Researcher: How does the starting design sit on its target, a hydrogenase maturation protease from Chloroflexota?

Target: MSFAYHKEEKAQKPADIKKIVILGVGNLLLKDEGVGIHVLRALKDAPLPTDVDLELIDGGTSPNVFYLLEGADKLIIIDAVAGGSDPGSIYRFRANDIAVESKHIFSIHQIGLLEGLKMMEHMESKRKDVVIIGVEPKEIGWGLELSSDLQQKIPQIVEVVLQGITEEARKC

Starting binder: PFRLSPRLRESIKRVLGYQIDDDDDGEVDIDFDALAAAIKRGKSRPLSYMIAYEMADDEEFLRRLVEALRRA

A model of the two together, with the target as the first chain:
């Protein structure tokens, strides 16, 4: 009785379970540019919702957004964003907002991410729910530590991510 | 000596030329000053991103690289 019982439960997803991918992007060698990875690490220690199929992914040097979204209902990307606000400011915007306002995004690895998001829209006939949670950096330079401003904001950023997990896509 | 993936070894070899001895099954001696200088001369994001990702759990490697990057 060891085979069929467990296999059927693993092979079948409940019909109402959303799959959400949380992607941390950044460079740990460049202080605040690694904030996406630091937040992802903090999320692994946080109480996470159990009513979703949640996957936390370190996107590292070159995230493959095509494959991440192929089986996901929602993608939450955490990255450093130079938007001109005070250090540690938290931005939240959707992929559509990026397509309209791409000139206001000032991170180099965000350009490669935007290209991936555009290709995914081309390959899939439907819009996917893609949310970007950006954090304004203070210090970008060689170092493994976050600036004190960003380190202090980690709990707030985690809360914004958790809110994004439970938030339904609006305004279709 | 540090354990590096084949992909990371090839990327570092390409940037440093023949300065890496890789006869040891993925363990190599790294000239951190040369690596840091190469990262600074090139487009720093691609190689530094690969290192930051693949060596994320090797604190000694990252610490020595950051120290060299700050010196260069």
């Amino acid at each position: 009785m060891s085979f069929a019982y467990h296999k059927e439960e693993k092979a079948q997803k409940p019909a109402d379970i959303k799959k959400i991918v949380i992607l941390g992007v950044g460079n740990l060698l460049l202080k605040d540019e690694g904030v996406g990875i630091h937040v992802l690490r903090a999320l692994k220690d946080a109480p996470l919702p159990t009513d979703v199929d949640l996957e936390l992914i370190d996107g590292g040097t070159s995230p493959n957004v095509f494959y991440l979204l192929e089986g996901a209902d929602k993608l939450i990307i955490i990255d450093a964003v130079a938007g001109g606000s005070d250090p540690g400011s938290i931005y939240r915007f959707r992929a559509n907002d990026i397509a309209v306002e791409s000139k206001h995004i000032f991170s180099i690895h965000q350009i490669g991410l935007l290209e991936g998001l555009k290709m995914m829209e081309h390959m899939e006939s439907k819009r996917k729910d893609v949310v970007i949670i950006g954090v304004e950096p203070k210090e970008i330079g060689w170092g493994l530590e976050l600036s004190s401003d960003l380190q202090q904001k980690i709990p707030q950023i985690v809360e914004v991510v958790l809110q994004g997990i439970t938030e339904e896509a609006r305004k279709c | 000596p540090f354990r590096l993936s084949p992909r990371l070894r090839e990327s570092i070899k390409r940037v440093l030329g023949y300065q890496i001895d890789d006869d040891d099954d993925g363990e190599v001696d790294i000239d951190f000053d040369a690596l840091a200088a190469a990262i600074k001369r090139g487009k720093s994001r691609p190689l530094s991103y690969m290192i930051a990702y693949e060596m994320a759990d090797d604190e000694e490697f990252l610490r020595r690289l950051v120290e060299a990057l700050r010196r260069a």

Modeller: Helix 3 of this 72-residue minibinder lies against the target's N27–L29 loop, its R45 pairing with target E33. Helices 2 and 4 pack on target W142, with helix 4 also covering L29, G143 and L144. All structures and binding outcomes here are model predictions, and experiments might disagree.

Researcher: Would the binder hold on more firmly with A52→V/L69→V?

Modeller: No, far less firmly in the prediction. Originally A52 packs on target N27, L28 and L29, and L69 on W142. The variant has no reliable pose, so contacts cannot explain the loss.

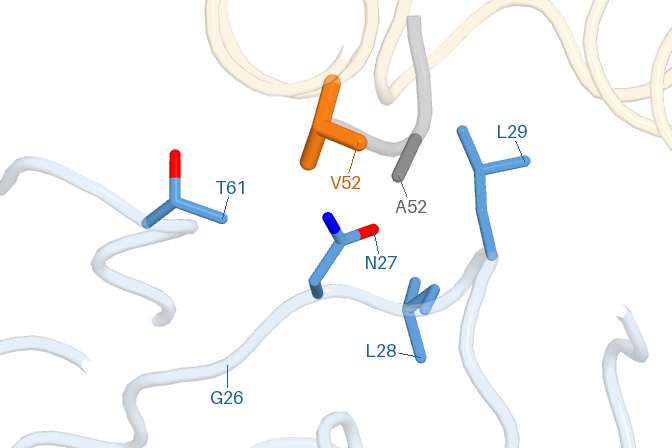
A52→V near target N27, L28 and L29, with the old side chain gray, the new orange and the target blue. In every panel, a dashed line is a polar contact in that particular model; the discussion ignores those that don't recur across predictions.

Researcher: Is binding preserved, improved or reduced by L69→V alone?

Modeller: Predicted binding is reduced. The shorter valine, in helix 4, still meets target W142, perhaps less snugly. Binder K40 loses that ring, and Y49 loses target H109.

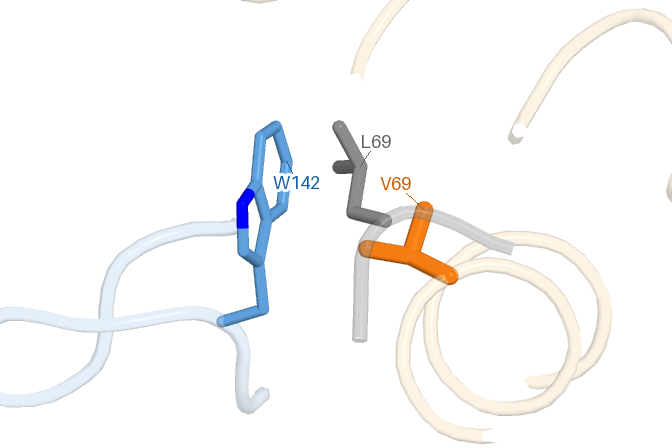
L69→V beside target W142.

Researcher: Does R45→E/V66→A lose affinity?

Modeller: Yes, predicted affinity falls. Glutamate cannot keep R45's salt bridge to target E33, and alanine retains target L144 but loses G143. Either mutation could be responsible.

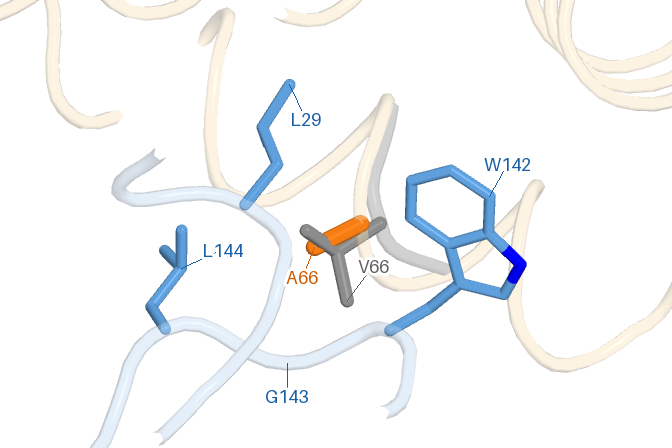
V66→A near target G143 and L144.

Researcher: Would V66→I grip more firmly?

Modeller: No, about as firmly, by prediction. Isoleucine adds target L29 and W142 to valine's contacts without evident benefit, so the starting design stays.

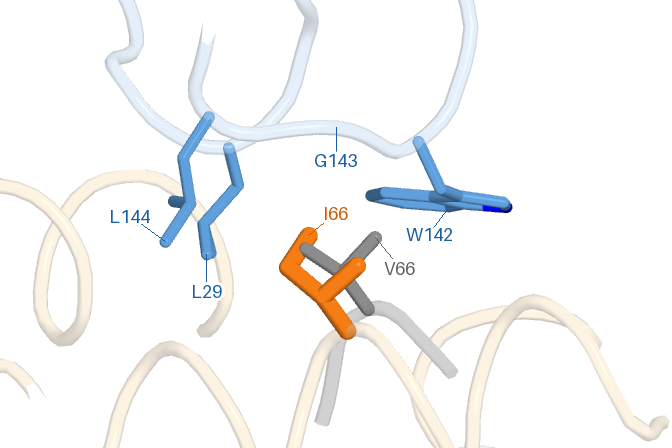
V66→I among target L29, W142, G143 and L144.

Researcher: What does A52→S do to binding?

Modeller: Predicted binding improves, making this the best design so far. Serine still packs on target N27 and now hydrogen-bonds to the L28 backbone. Its hydroxyl probably supplies a polar partner while adding little bulk.

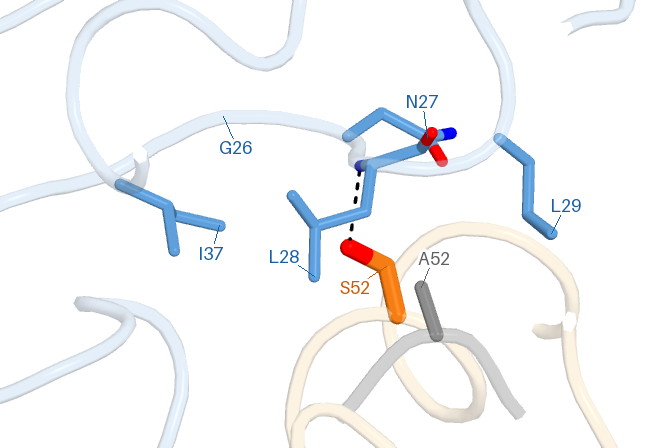
A52→S beside target N27, L28 and L29.

Researcher: Does adding Y49→F cost affinity?

Modeller: Yes, a great deal in the model. In helix 3, Y49 packs on target G26 and N27 and hydrogen-bonds to E33. Phenylalanine, lacking the hydroxyl, only grazes target H109. The pose shifts and binder S48 loses its bond to N27, suggesting that position 49 needs a polar anchor.

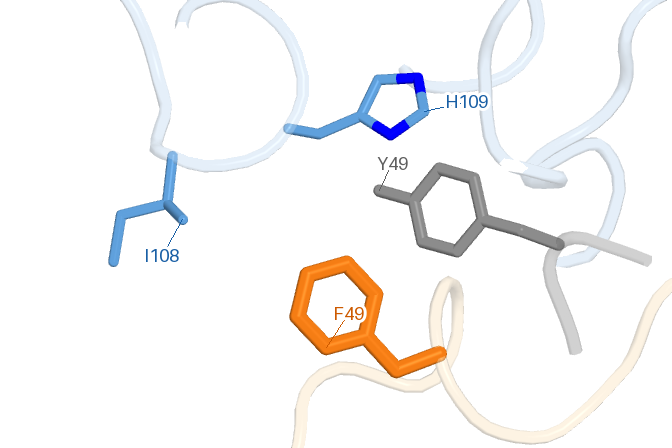
Y49→F near target I108 and H109, with the old binder overlaid on the new pose.

Researcher: Would R63→E tighten the hold?

Modeller: No, the predicted hold is similar. In helix 4, glutamate packs on target L144, which arginine only brushes, while binder R70 loses a salt bridge to target E145.

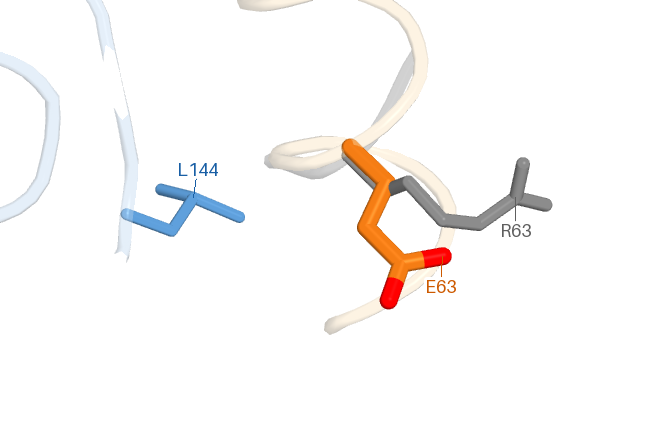
R63→E beside target L144.

Researcher: How does binding fare with I39→F/R63→D?

Modeller: It is predicted to weaken. Position 39, in helix 2, still packs on target W142, and 63 still skims L144. The contacts neither explain this nor single out a mutation.

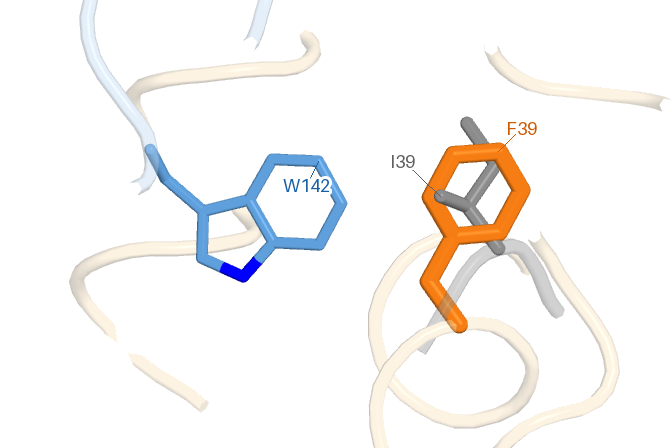
I39→F beside target W142.

Researcher: Does R70→Q lose affinity?

Modeller: No, predicted affinity is preserved. Glutamine keeps the hydrogen bond to target W142's backbone and packs on that residue. Losing both repulsion from target K31 and the E145 salt bridge may balance out.

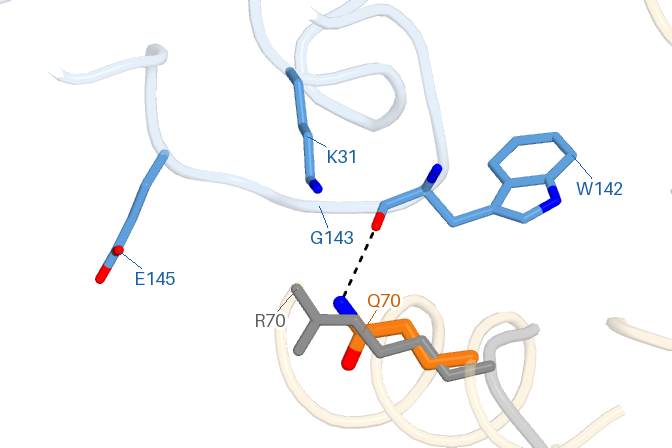
R70→Q near target K31, W142 and E145.

Researcher: Would R63→K hold more firmly?

Modeller: No, about the same is predicted. Lysine, like arginine, hardly reaches target L144. Charge seems unimportant at this peripheral position.

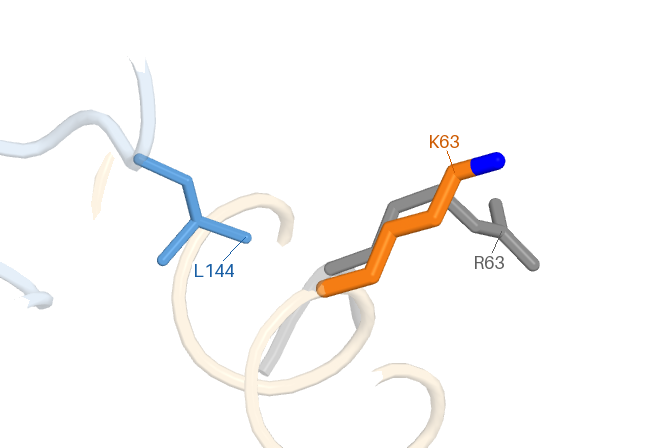
R63→K near target L144.

Researcher: Is binding preserved, improved or reduced with S52→Q/R63→V?

Modeller: Sharply reduced, the model predicts. Glutamine keeps the bond to target L28 and adds one to N27, but the pose shifts, separating binder S48 from N27 and I39 from W142. Valine remains marginal at target L144. Crowding at 52 is plausible, though that mutation is not isolated.

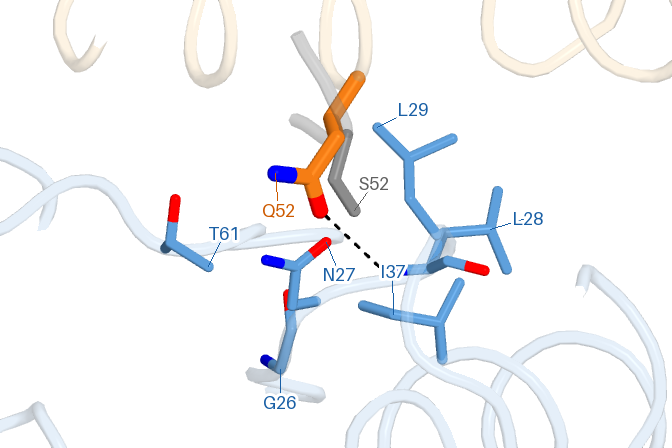
S52→Q beside target N27, L28 and L29.

Researcher: Does Y53→S sacrifice affinity?

Modeller: No, computed affinity holds. In helix 3, tyrosine's packing on target G59 and S62 gives way to a faint touch on D58, and binder Y49 loses its bond to E33. Neither seems essential here. The best design so far still carries only A52→S.

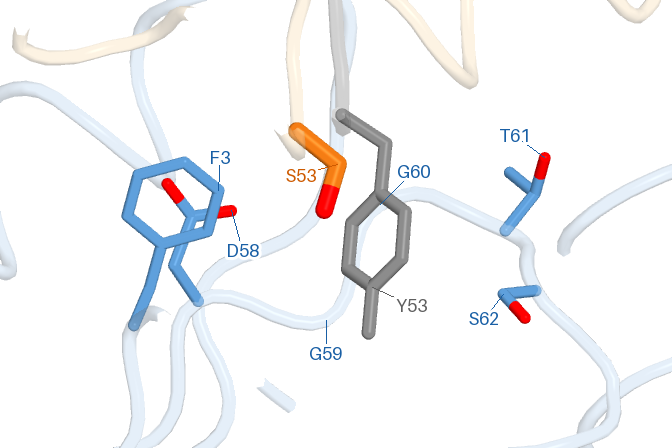
Y53→S near target D58, G59 and S62.

Researcher: Would Y49→D give a firmer hold?

Modeller: Yes, a firmer one is predicted, and it becomes the best design so far. Aspartate trades tyrosine's bond to target E33 for hydrogen bonds to N27 and T61. Binder S48 gains packing on W142, and S52 on L29. Given phenylalanine's result, hydrogen bonding probably matters more here than a ring.

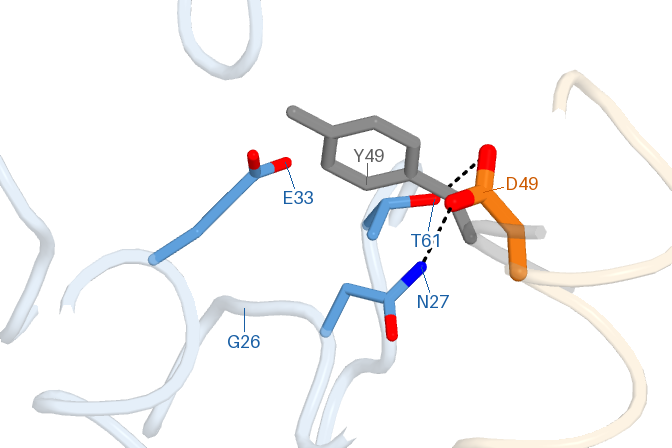
Y49→D among target N27, E33 and T61.

Researcher: What happens to binding on adding E59→Q/L65→I?

Modeller: It is preserved in the prediction. Both lie in helix 4. Position 59 goes from no stable contact to brushing target R41, and isoleucine packs on L29 as leucine does, though binder S52 loses L29. Neither mutation is kept.

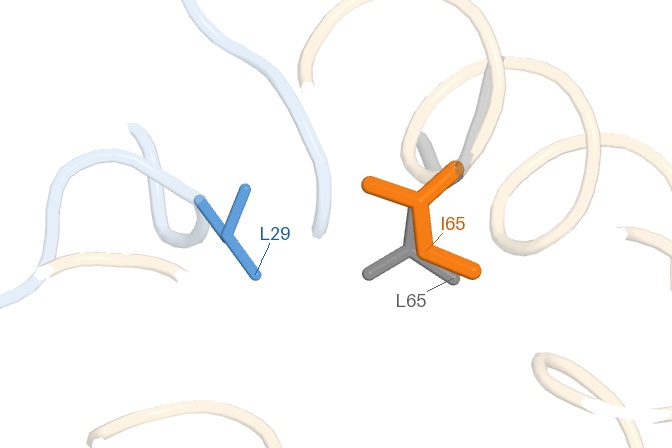
L65→I beside target L29.

Researcher: Does K13→E/A56→R lose affinity?

Modeller: No, it gains predicted affinity and becomes the best design so far. In the loop after helix 3, arginine keeps alanine's backbone hydrogen bond to target R41 and adds packing and a salt bridge with D58. Position 13, in helix 1, has no steady contact either way. The bridge is the likelier explanation, but the mutations are not separated.

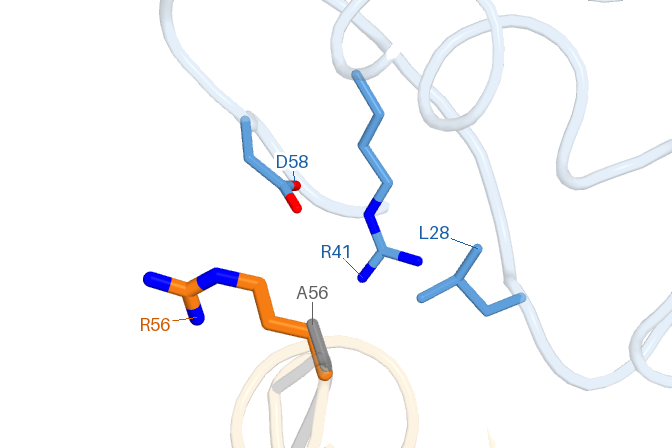
A56→R near target R41 and D58.

Researcher: Would Y53→V/R70→Y strengthen the grip?

Modeller: No, the modelled grip is far weaker. Y53 covers target D58, G59 and G60, whereas valine just grazes G60. Tyrosine at 70 keeps the bond to target W142's backbone but loses the packing, and binder S52 and L62 both lose L29. Each position tolerates another substitution in an earlier design, so the cause is unclear.

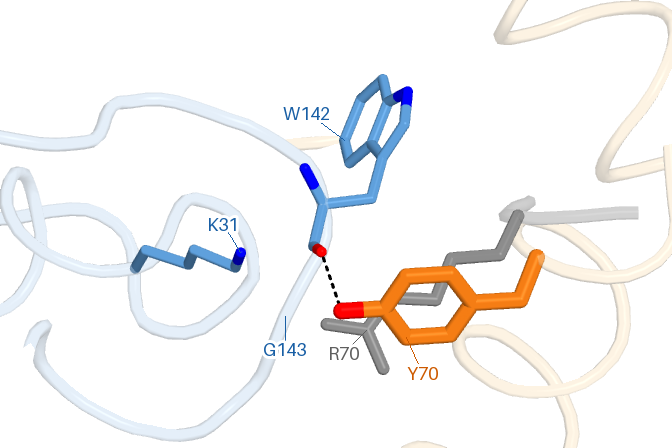
R70→Y near target K31 and W142.

Researcher: And how does R70→Q affect binding in this background?

Modeller: Predicted binding is again preserved. Glutamine keeps both the bond and the packing with target W142. Removing the positive charge near target K31 brings no clear gain, so arginine stays.

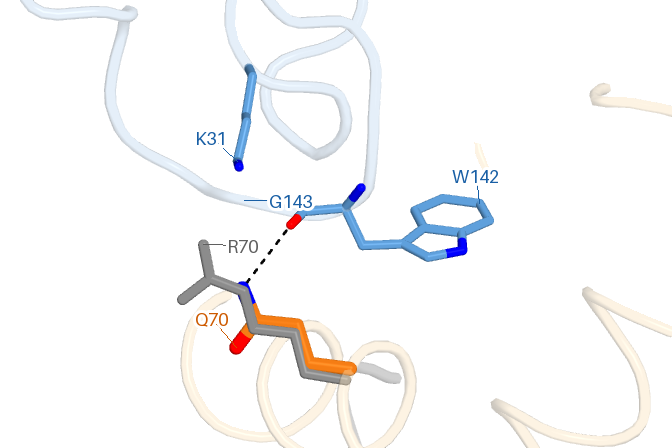
R70→Q near target K31 and W142.

Researcher: Which design is best overall?

Modeller: The one carrying K13→E/Y49→D/A52→S/A56→R. It is predicted to bind far better than the start, with a confidently modelled interface.

Final binder: PFRLSPRLRESIERVLGYQIDDDDDGEVDIDFDALAAAIKRGKSRPLSDMISYEMRDDEEFLRRLVEALRRA

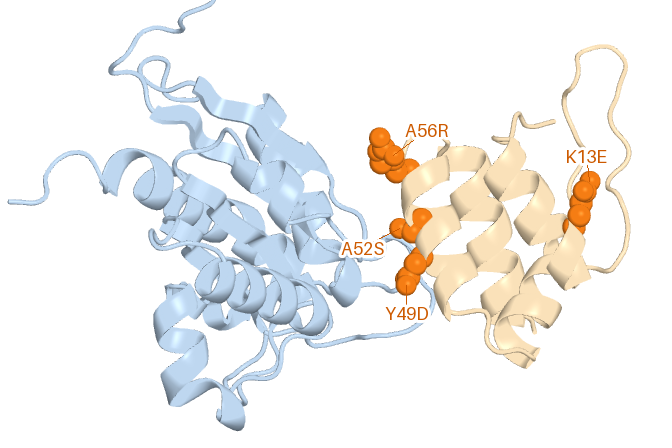
The final complex, target pale blue and binder pale orange, with side chains that differ from the start as orange spheres.

Researcher: What does this target want from a binder?

Modeller: The predictions favor compact hydrogen-bonding side chains on helix 3: binder S48, D49 and S52, engaging target N27, T61 and the L28 backbone. Arginines at 45 and 56 pair with target E33 and D58, though neither is changed alone. Hydrophobic binder residues cover the rest, with I51, L62, L65 and V66 around target L29 and L144, and I39 and L69 on W142. Position 70 accepts arginine or glutamine for bonding to W142's backbone, and 63 tolerates either charge.

They disfavor phenylalanine at 49 and valine at 69. Larger residues at 52, phenylalanine at 39, and the pairs R45→E/V66→A and Y53→V/R70→Y also warrant caution, although that evidence comes only from double mutations.